The target is a conserved protein from Tepidicaulis.

Target sequence: MRAPVLLIRLRPWQDVEWERARATLEAAHPDTPFWLLSAGQPLPSWAGAFFHEIWQDGAPRGPGRWLSLMRRLSWGGFAVIYDGEGPEDGAAQIKLWRFLVRPAPEWRVLRL

Starting binder sequence: RRRRLRPLPGVESAEVGEDDGVLSLRIRFRDGSRFRAYWFFDPDDREMRDAIQREIERIYEAAAAAFLARAAA

Folding the sequences together gives this model.
């Protein structure tokens, strides 16, 4: 199986943002399994057809859950991780995650 | 602990598992493909648990419908 690509969604997205995200992932990574890390917001109806695996754990409560997420991100074998955050409000959290996740996959910002 | 979901067209099997603050949905479609999703919650938060159960049912029904639409194309 090809190494998966992870999409991170830590805020609600509008339909156009979802369409841009899907189009970007499909264009850049044909025949690649996609995973979603989401912060508990409702999932779009098509999520089960597009994603191979979904983790609704992007806002973990407590340090144990937080460390478990960092471990899963590190061991997930992702080829690329996409951050769908805007530049203004999620940047510090994602910078910390990039520092802690090892081995370091390629990280990309998904402009939505 | 696990429970099976009612069969839907296009689905070979589907189950919901619950273990210590994690609810999971696992679907095997008739073509052998699989879908997995995991929700993490406070085990003492019954309202959140119930909301997740409702989302699981919605996602299961939508995933089966999307599989059939894809297979028909």
């Amino acid at each position: 199986m090809r190494a998966p690509v992870l999409l991170i969604r830590l805020r609600p997205w509008q339909d156009v943002e979802w369409e841009r995200a899907r189009a970007t992932l499909e264009a850049a990574h044909p025949d690649t399994p996609f995973w979603l890390l989401s912060a508990g917001q409702p999932l779009p109806s098509w999520a089960g057809a597009f994603f191979h695996e979904i983790w609704q754990d992007g806002a973990p409560r407590g340090p144990g859950r937080w460390l478990s997420l960092m471990r899963r991100l590190s061991w997930g074998g992702f080829a690329v991780i996409y951050d769908g955050e805007g530049p203004e409000d999620g940047a510090a959290q994602i910078k910390l995650w990039r520092f802690l996740v090892r081995p370091a996959p390629e990280w990309r910002v998904l402009r939505l | 602990r696990r429970r099976r979901l009612r069969p839907l067209p296009g689905v070979e099997s589907a189950e919901v598992g619950e273990d210590d603050g994690v609810l999971s949905l696992r679907i095997r479609f008739r073509d052998g493909s699989r879908f997995r999703a995991y929700w993490f919650f406070d085990p003492d938060d019954r309202e959140m648990r119930d909301a997740i159960q409702r989302e699981i049912e919605r996602i299961y029904e939508a995933a089966a419908a999307a599989f059939l639409a894809r297979a028909a194309a």

All structures and binding outcomes here are computed predictions, not measurements.

The first design combines P7L, in a binder loop, with F67Y, in the binder's helix. Neither Pro7 nor Phe67 has a lasting contact with the target. The pair is a predicted improvement on the starting binder, and both changes are carried forward. The new residues also stay off the target, and binder Arg58 loses a hydrogen bond to the backbone of target Leu43, so the contacts do not explain the gain.

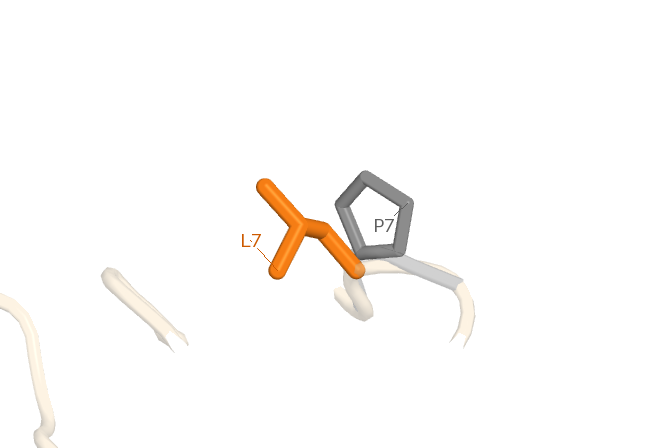
P7L, with the old binder laid onto the new pose: old side chains are gray, new ones orange and target residues blue, though none is near enough to appear here. Each close-up shows one of several predicted models, with close polar atoms joined by dashes; only those that persist from model to model count as bonds in the text.

Next come Y38D and A63P. Tyr38, on the binder's fourth strand, lies against target Glu53 and Trp55 and forms backbone hydrogen bonds with target Ile54 and Gln56. Ala63, in the helix, rests on target Gly48. The modelled grip is far looser than that of the best design so far, and no reliable binding arrangement emerges. Either change could be responsible: aspartate puts a negative charge near target Glu53, while proline breaks a helix's hydrogen bonding.

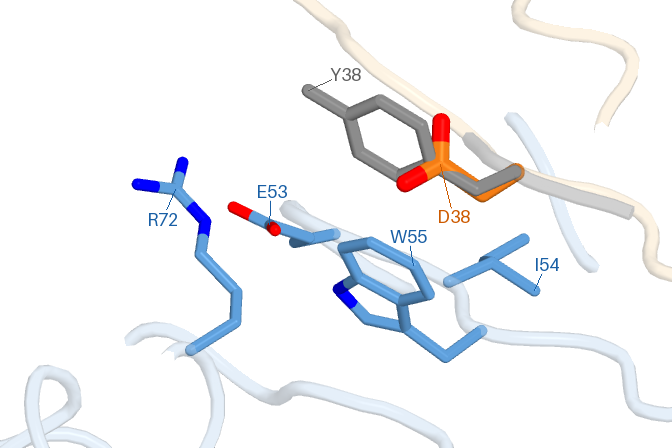
Y38D laid onto the earlier design's pose, beside target Glu53, Ile54, Trp55 and Arg72.

A37H alters a strand residue that only grazes target Ile54. It is predicted to be detrimental to binding. His37 now meets Ile54 and, like binder Trp39, gains a hydrogen bond to target Gln56. However, binder Glu55 lets go of target Leu43, and binder Phe35 leaves target His52. The larger side chain probably makes its own contacts at its neighbors' expense.

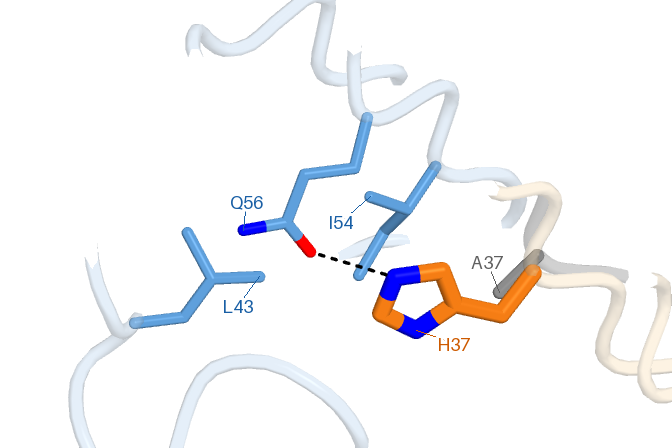
A37H with target Leu43, Ile54 and Gln56.

The following design pairs F40Y with E55F. Binder Phe40, on the fourth strand, touches target Trp55, Asp57, Arg65 and Leu69, and its backbone bonds to target Gln56 and Gly58. Binder Glu55, in the helix, sits against target Leu43 and hydrogen-bonds to its backbone. The prediction is a large regression, with the binder's placement left uncertain. Phenylalanine cannot supply glutamate's hydrogen bond, though tyrosine's added hydroxyl may also fit poorly.

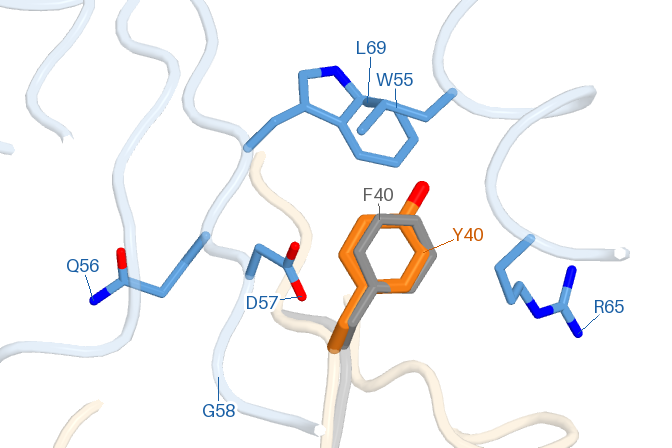
F40Y laid onto the earlier design's pose, among target Trp55, Gln56, Asp57, Gly58, Arg65 and Leu69.

F41Y changes a binder loop residue with no regular target contact, and M48R replaces a helix methionine that touches target Gly58. This design's computed grip is looser than that of the best so far. Tyr41 stays clear of the target, while Arg48 bonds to the backbone of target Gly40 instead. Trading a nonpolar contact for a polar one may cost more than it returns, but the two changes cannot be separated.

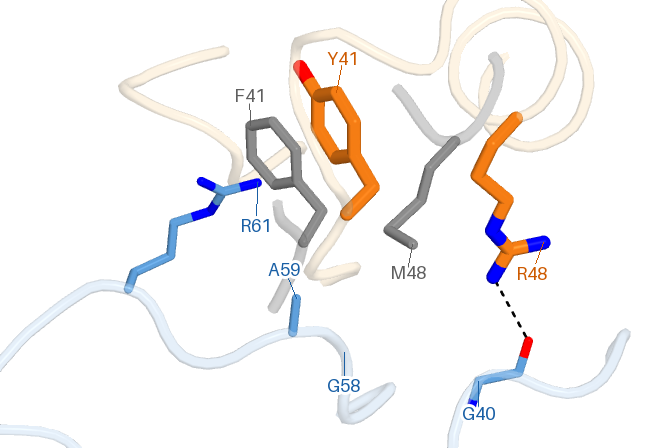
M48R and F41Y, with target Gly40, Gly58, Ala59 and Arg61.

A66M enlarges a binder helix residue that rests on target Ala49. It is predicted to be strongly detrimental. Met66 still touches Ala49, and binder Arg70 gains a hydrogen bond to that residue's backbone, but binder Phe35 loses target His52. A long side chain here plausibly disturbs the way helix and strand sit together on the target.

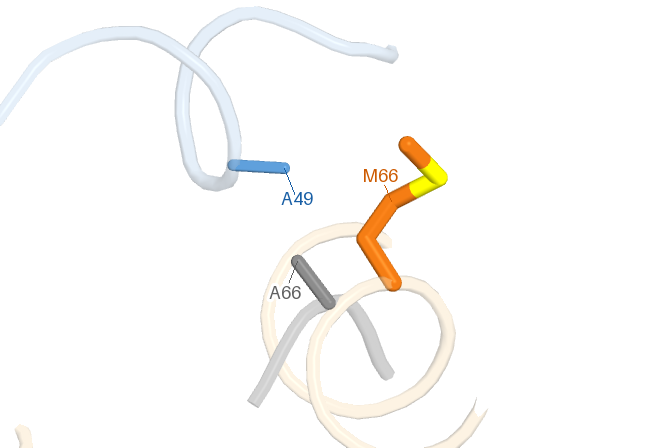
A66M next to target Ala49.

Y38R and F40P replace the two binder aromatics that flank target Trp55 and whose backbones pair with the target's strand. The result is a steep predicted regression, without a dependable model of the complex. Both rings are gone, and proline lacks the backbone NH used in strand pairing, so there are several possible causes.

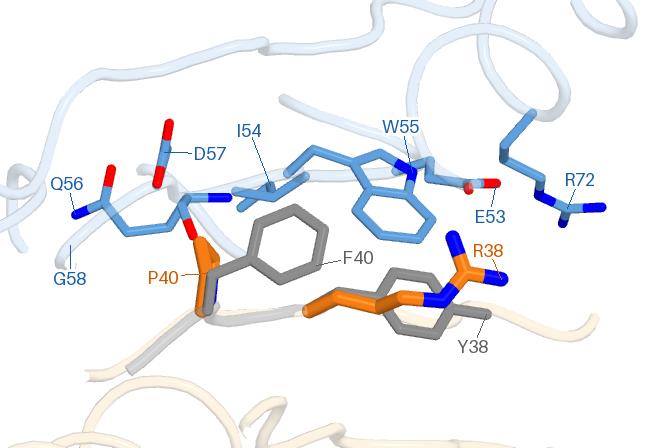
Y38R and F40P laid onto the earlier design's pose, along target Glu53 to Gly58 and Arg72.

Another design joins Y38R to I59V. Binder Tyr38 covers target Glu53 and Trp55, and Ile59, in the helix, leans on target Leu43. The predicted grip is much looser, and again the binder finds no convincing position. Arginine might seem a good partner for Glu53, but it may cover Trp55 less well than a ring does. The shorter valine could also leave a gap at Leu43.

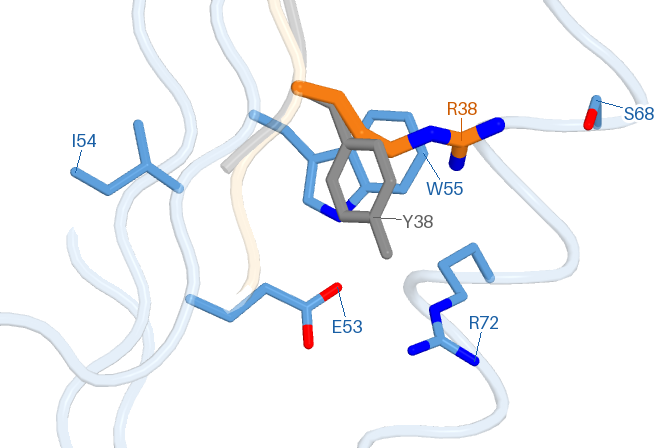
Y38R laid onto the earlier design's pose, near target Glu53, Ile54, Trp55, Ser68 and Arg72.

R36G comes with F41V, at the loop position that stays off the target. Binder Arg36, on the fourth strand, forms a salt bridge with target Glu53 and backbone bonds with target His52 and Ile54, although it lies near the like-charged target Arg72. The pair is predicted to be detrimental. Gly36 keeps only the Ile54 bond, and binder Phe40 loses its Trp55 contact and its bond to Gln56 on the target. Removing the salt bridge and making the strand more flexible probably outweigh any relief from charge repulsion.

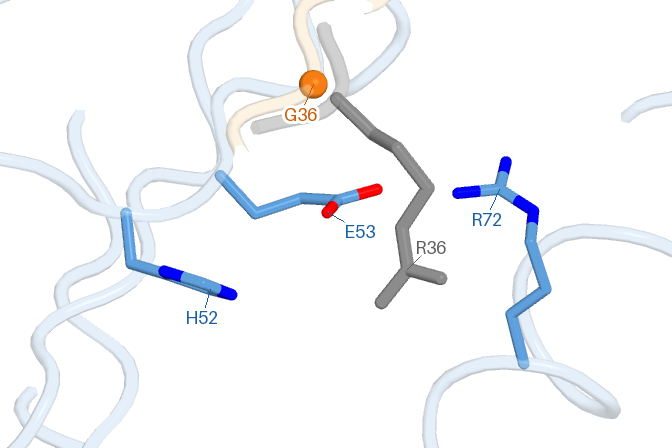
R36G with target His52, Glu53 and Arg72.

F40E and E55D alter the binder ring that lies between target Trp55 and Arg65 and the glutamate that holds target Leu43. The prediction is a regression from the best design so far. Glu40 forms a salt bridge with target Arg65 and bonds to the backbone of target Arg61, but gives up Trp55, Leu69 and the strand pairing at this position. Asp55, one carbon shorter, no longer holds Leu43, and binder Tyr38 slips off target Glu53. The new polar contacts apparently do not cover these losses.

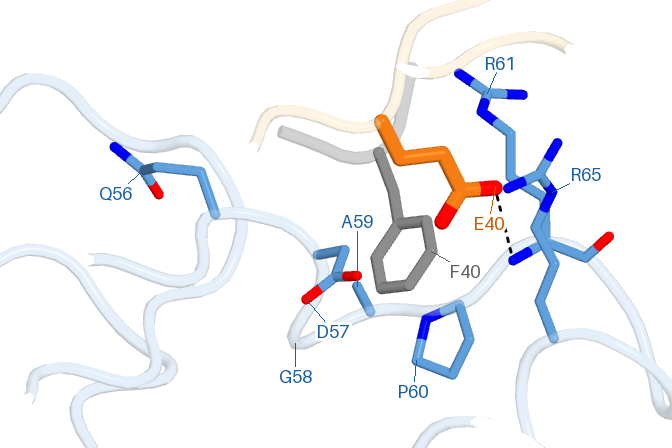
F40E among target Gln56 to Arg61 and Arg65.

A66G removes the binder methyl group that rests on target Ala49. The modelled grip is tighter than before, and this becomes the best design so far. Gly66 only brushes Ala49, while binder Arg70 gains a hydrogen bond to its backbone. That bond also appeared with methionine, so it cannot be the whole explanation. More likely, the helix fits best here with minimal bulk, even though glycine usually destabilizes helices.

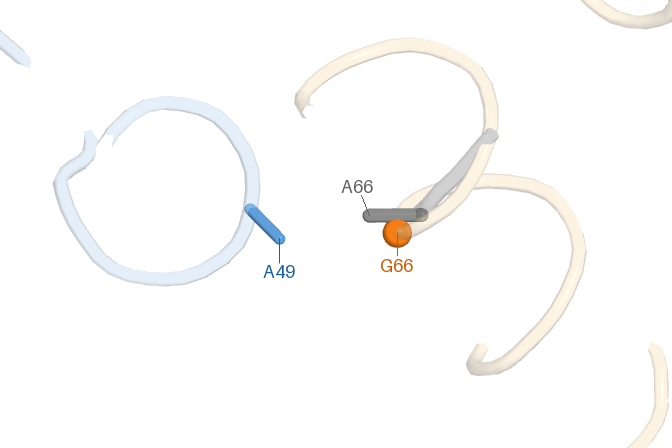
A66G next to target Ala49.

A62K lengthens a binder helix residue that faces target Gly48. It is predicted to be highly detrimental, leaving no trustworthy bound structure. An alanine against a glycine implies a close approach, probably with too little room for a long, charged lysine.

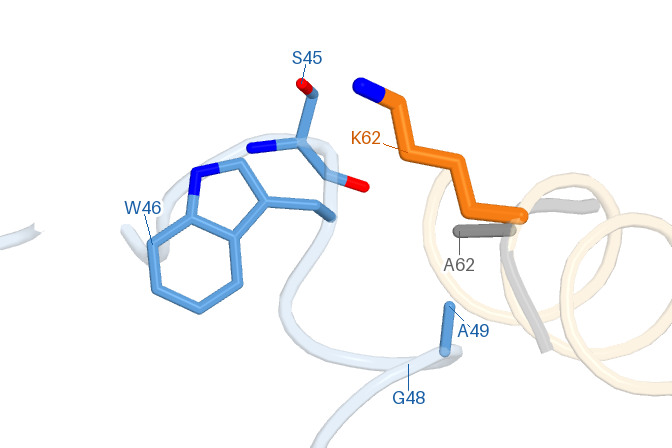
A62K laid onto the earlier design's pose, by target Ser45, Trp46, Gly48 and Ala49.

F35M is combined with A63P. Binder Phe35, on the fourth strand, nestles among target Gly48, Phe51, His52 and Ile54, and binder Ala63 also meets Gly48. This is a large predicted regression, with no well-defined complex. Both designs containing Pro63 fare this way, which casts suspicion on helix disruption, but methionine may also fill the ring's space poorly.

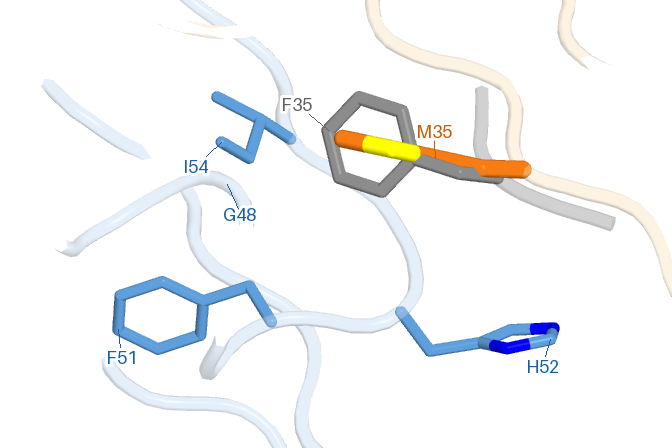
F35M laid onto the earlier design's pose, with target Gly48, Phe51, His52 and Ile54.

In the next design, R34T replaces a binder strand residue that makes a backbone hydrogen bond with target His52, and G66S replaces the glycine that skims target Ala49. The computed grip is far looser. Thr34 hardly reaches His52, Ser66 presses on Ala49, and binder Arg70 loses its bond there. This fits a lack of room at position 66, though R34T may share the blame.

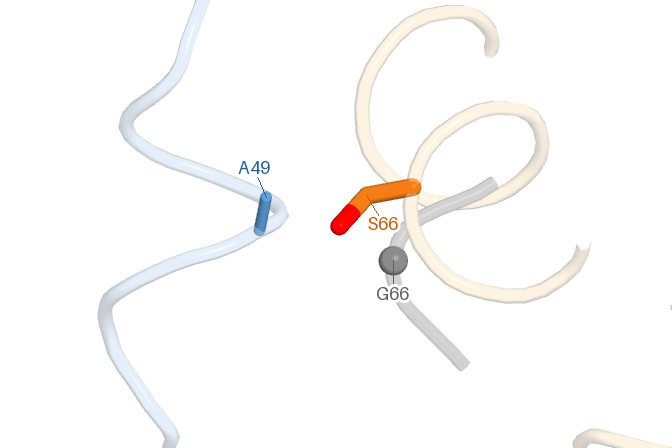
G66S next to target Ala49.

R36Q removes the charge from the binder's partner for target Glu53, while F41V shrinks a loop residue that now lightly touches target Ala59 and Arg65. Together they are predicted to be very detrimental. Gln36 still lies against Glu53 and keeps the backbone bond to target Ile54, but the salt bridge and the bond to target His52 disappear, and Val41 makes no lasting contact. Both replacements for Arg36 suggest that its charge matters, yet both come with F41V.

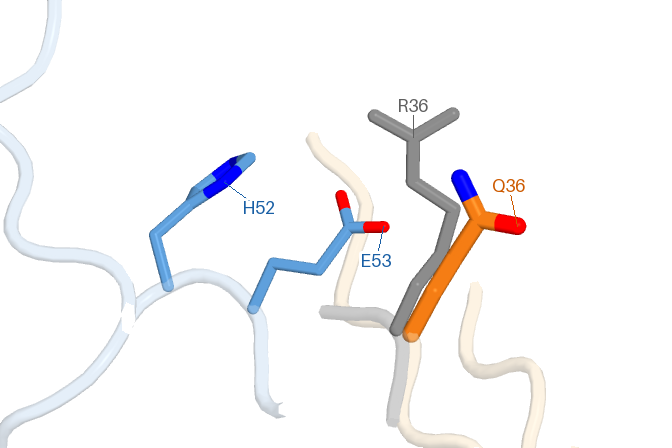
R36Q with target His52 and Glu53.

R1H, at the start of the binder's first strand, accompanies R58V in the helix. Neither arginine holds a consistent target contact in the best design so far. The pair is a predicted improvement, and both changes are kept. His1 remains away from the target, while Val58 settles against target Ser45 and binder Ala62 gains target Trp46. A compact nonpolar side chain plausibly lets the helix lie closer to this loop, although R1H may contribute.

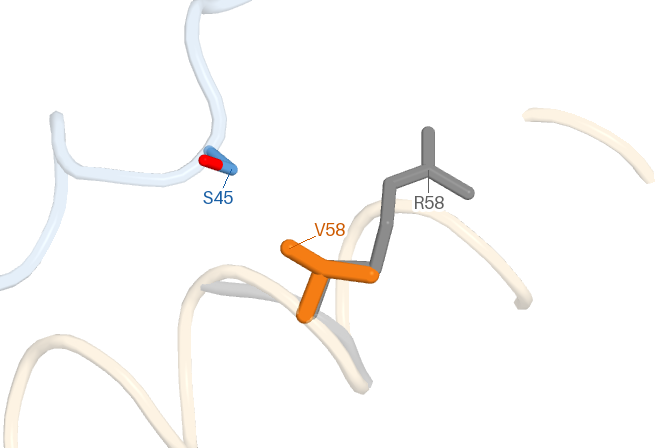
R58V next to target Ser45.

E55M, on its own, replaces the binder glutamate that touches target Leu43 and bonds to its backbone. The modelled grip is far looser, and the binder can no longer be placed with confidence. Methionine has similar reach but no carboxylate. Taken with the aspartate design, this suggests that the position needs both length and a good hydrogen-bond acceptor.

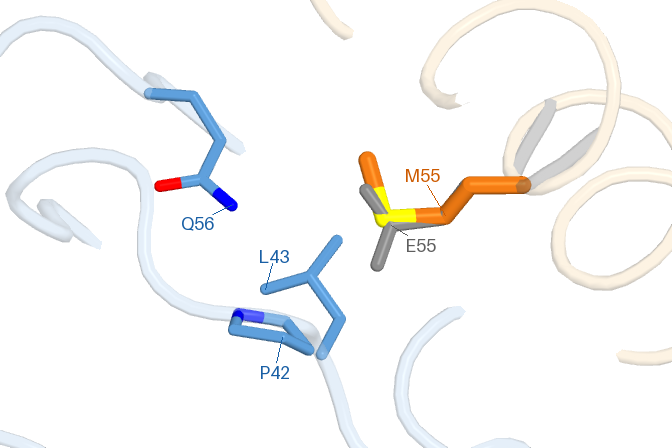
E55M laid onto the earlier design's pose, near target Pro42, Leu43 and Gln56.

E55V changes that same partner of target Leu43, and A62F replaces the binder alanine tucked against target Trp46 and Gly48. The combination is predicted to be severely detrimental, with no credible bound arrangement. Valine cannot make the hydrogen bond, and phenylalanine probably crowds the same space as lysine did. Either could be enough.

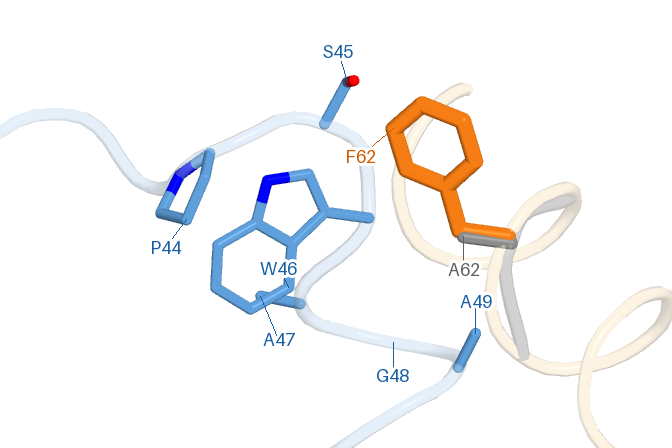
A62F laid onto the earlier design's pose, against target Pro44 to Ala49.

The best design overall carries R1H, P7L, R58V, A66G and F67Y. It is predicted to bind far better than the starting binder, and its interface is modelled with confidence.

Final binder sequence: HRRRLRLLPGVESAEVGEDDGVLSLRIRFRDGSRFRAYWFFDPDDREMRDAIQREIEVIYEAAAAGYLARAAA

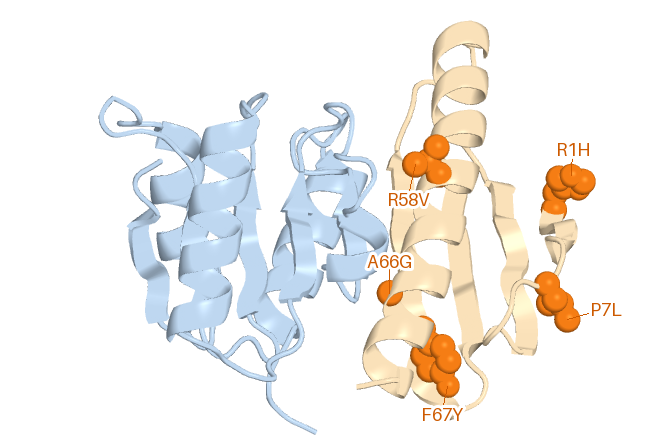
The final complex, with the target pale blue, the binder pale orange and the side chains that differ from the start as orange spheres.

The predictions favor a binder that pairs a strand with target Ile54 and Gln56 while laying a helix along target Leu43 to Ala49. On the binder's strand, they favor aromatics at position 35 near target Phe51 and Ile54, at 38 against target Trp55, and at 40 against target Asp57 and Arg65, plus an arginine at 36 for target Glu53. These preferences come from paired changes and are less certain than that for alanine over histidine at 37.

On the binder's helix, the predictions favor Glu55 for the backbone of target Leu43, with Ile59 alongside, and a compact valine at 58 against target Ser45. Facing target Trp46, Gly48 and Ala49, they favor very small residues: alanine at 62 and 63 and glycine at 66, with binder Arg70 reaching the Ala49 backbone. They disfavor bulk on this close-fitting face, proline in the helix or pairing strand, and new polar contacts that displace existing ones.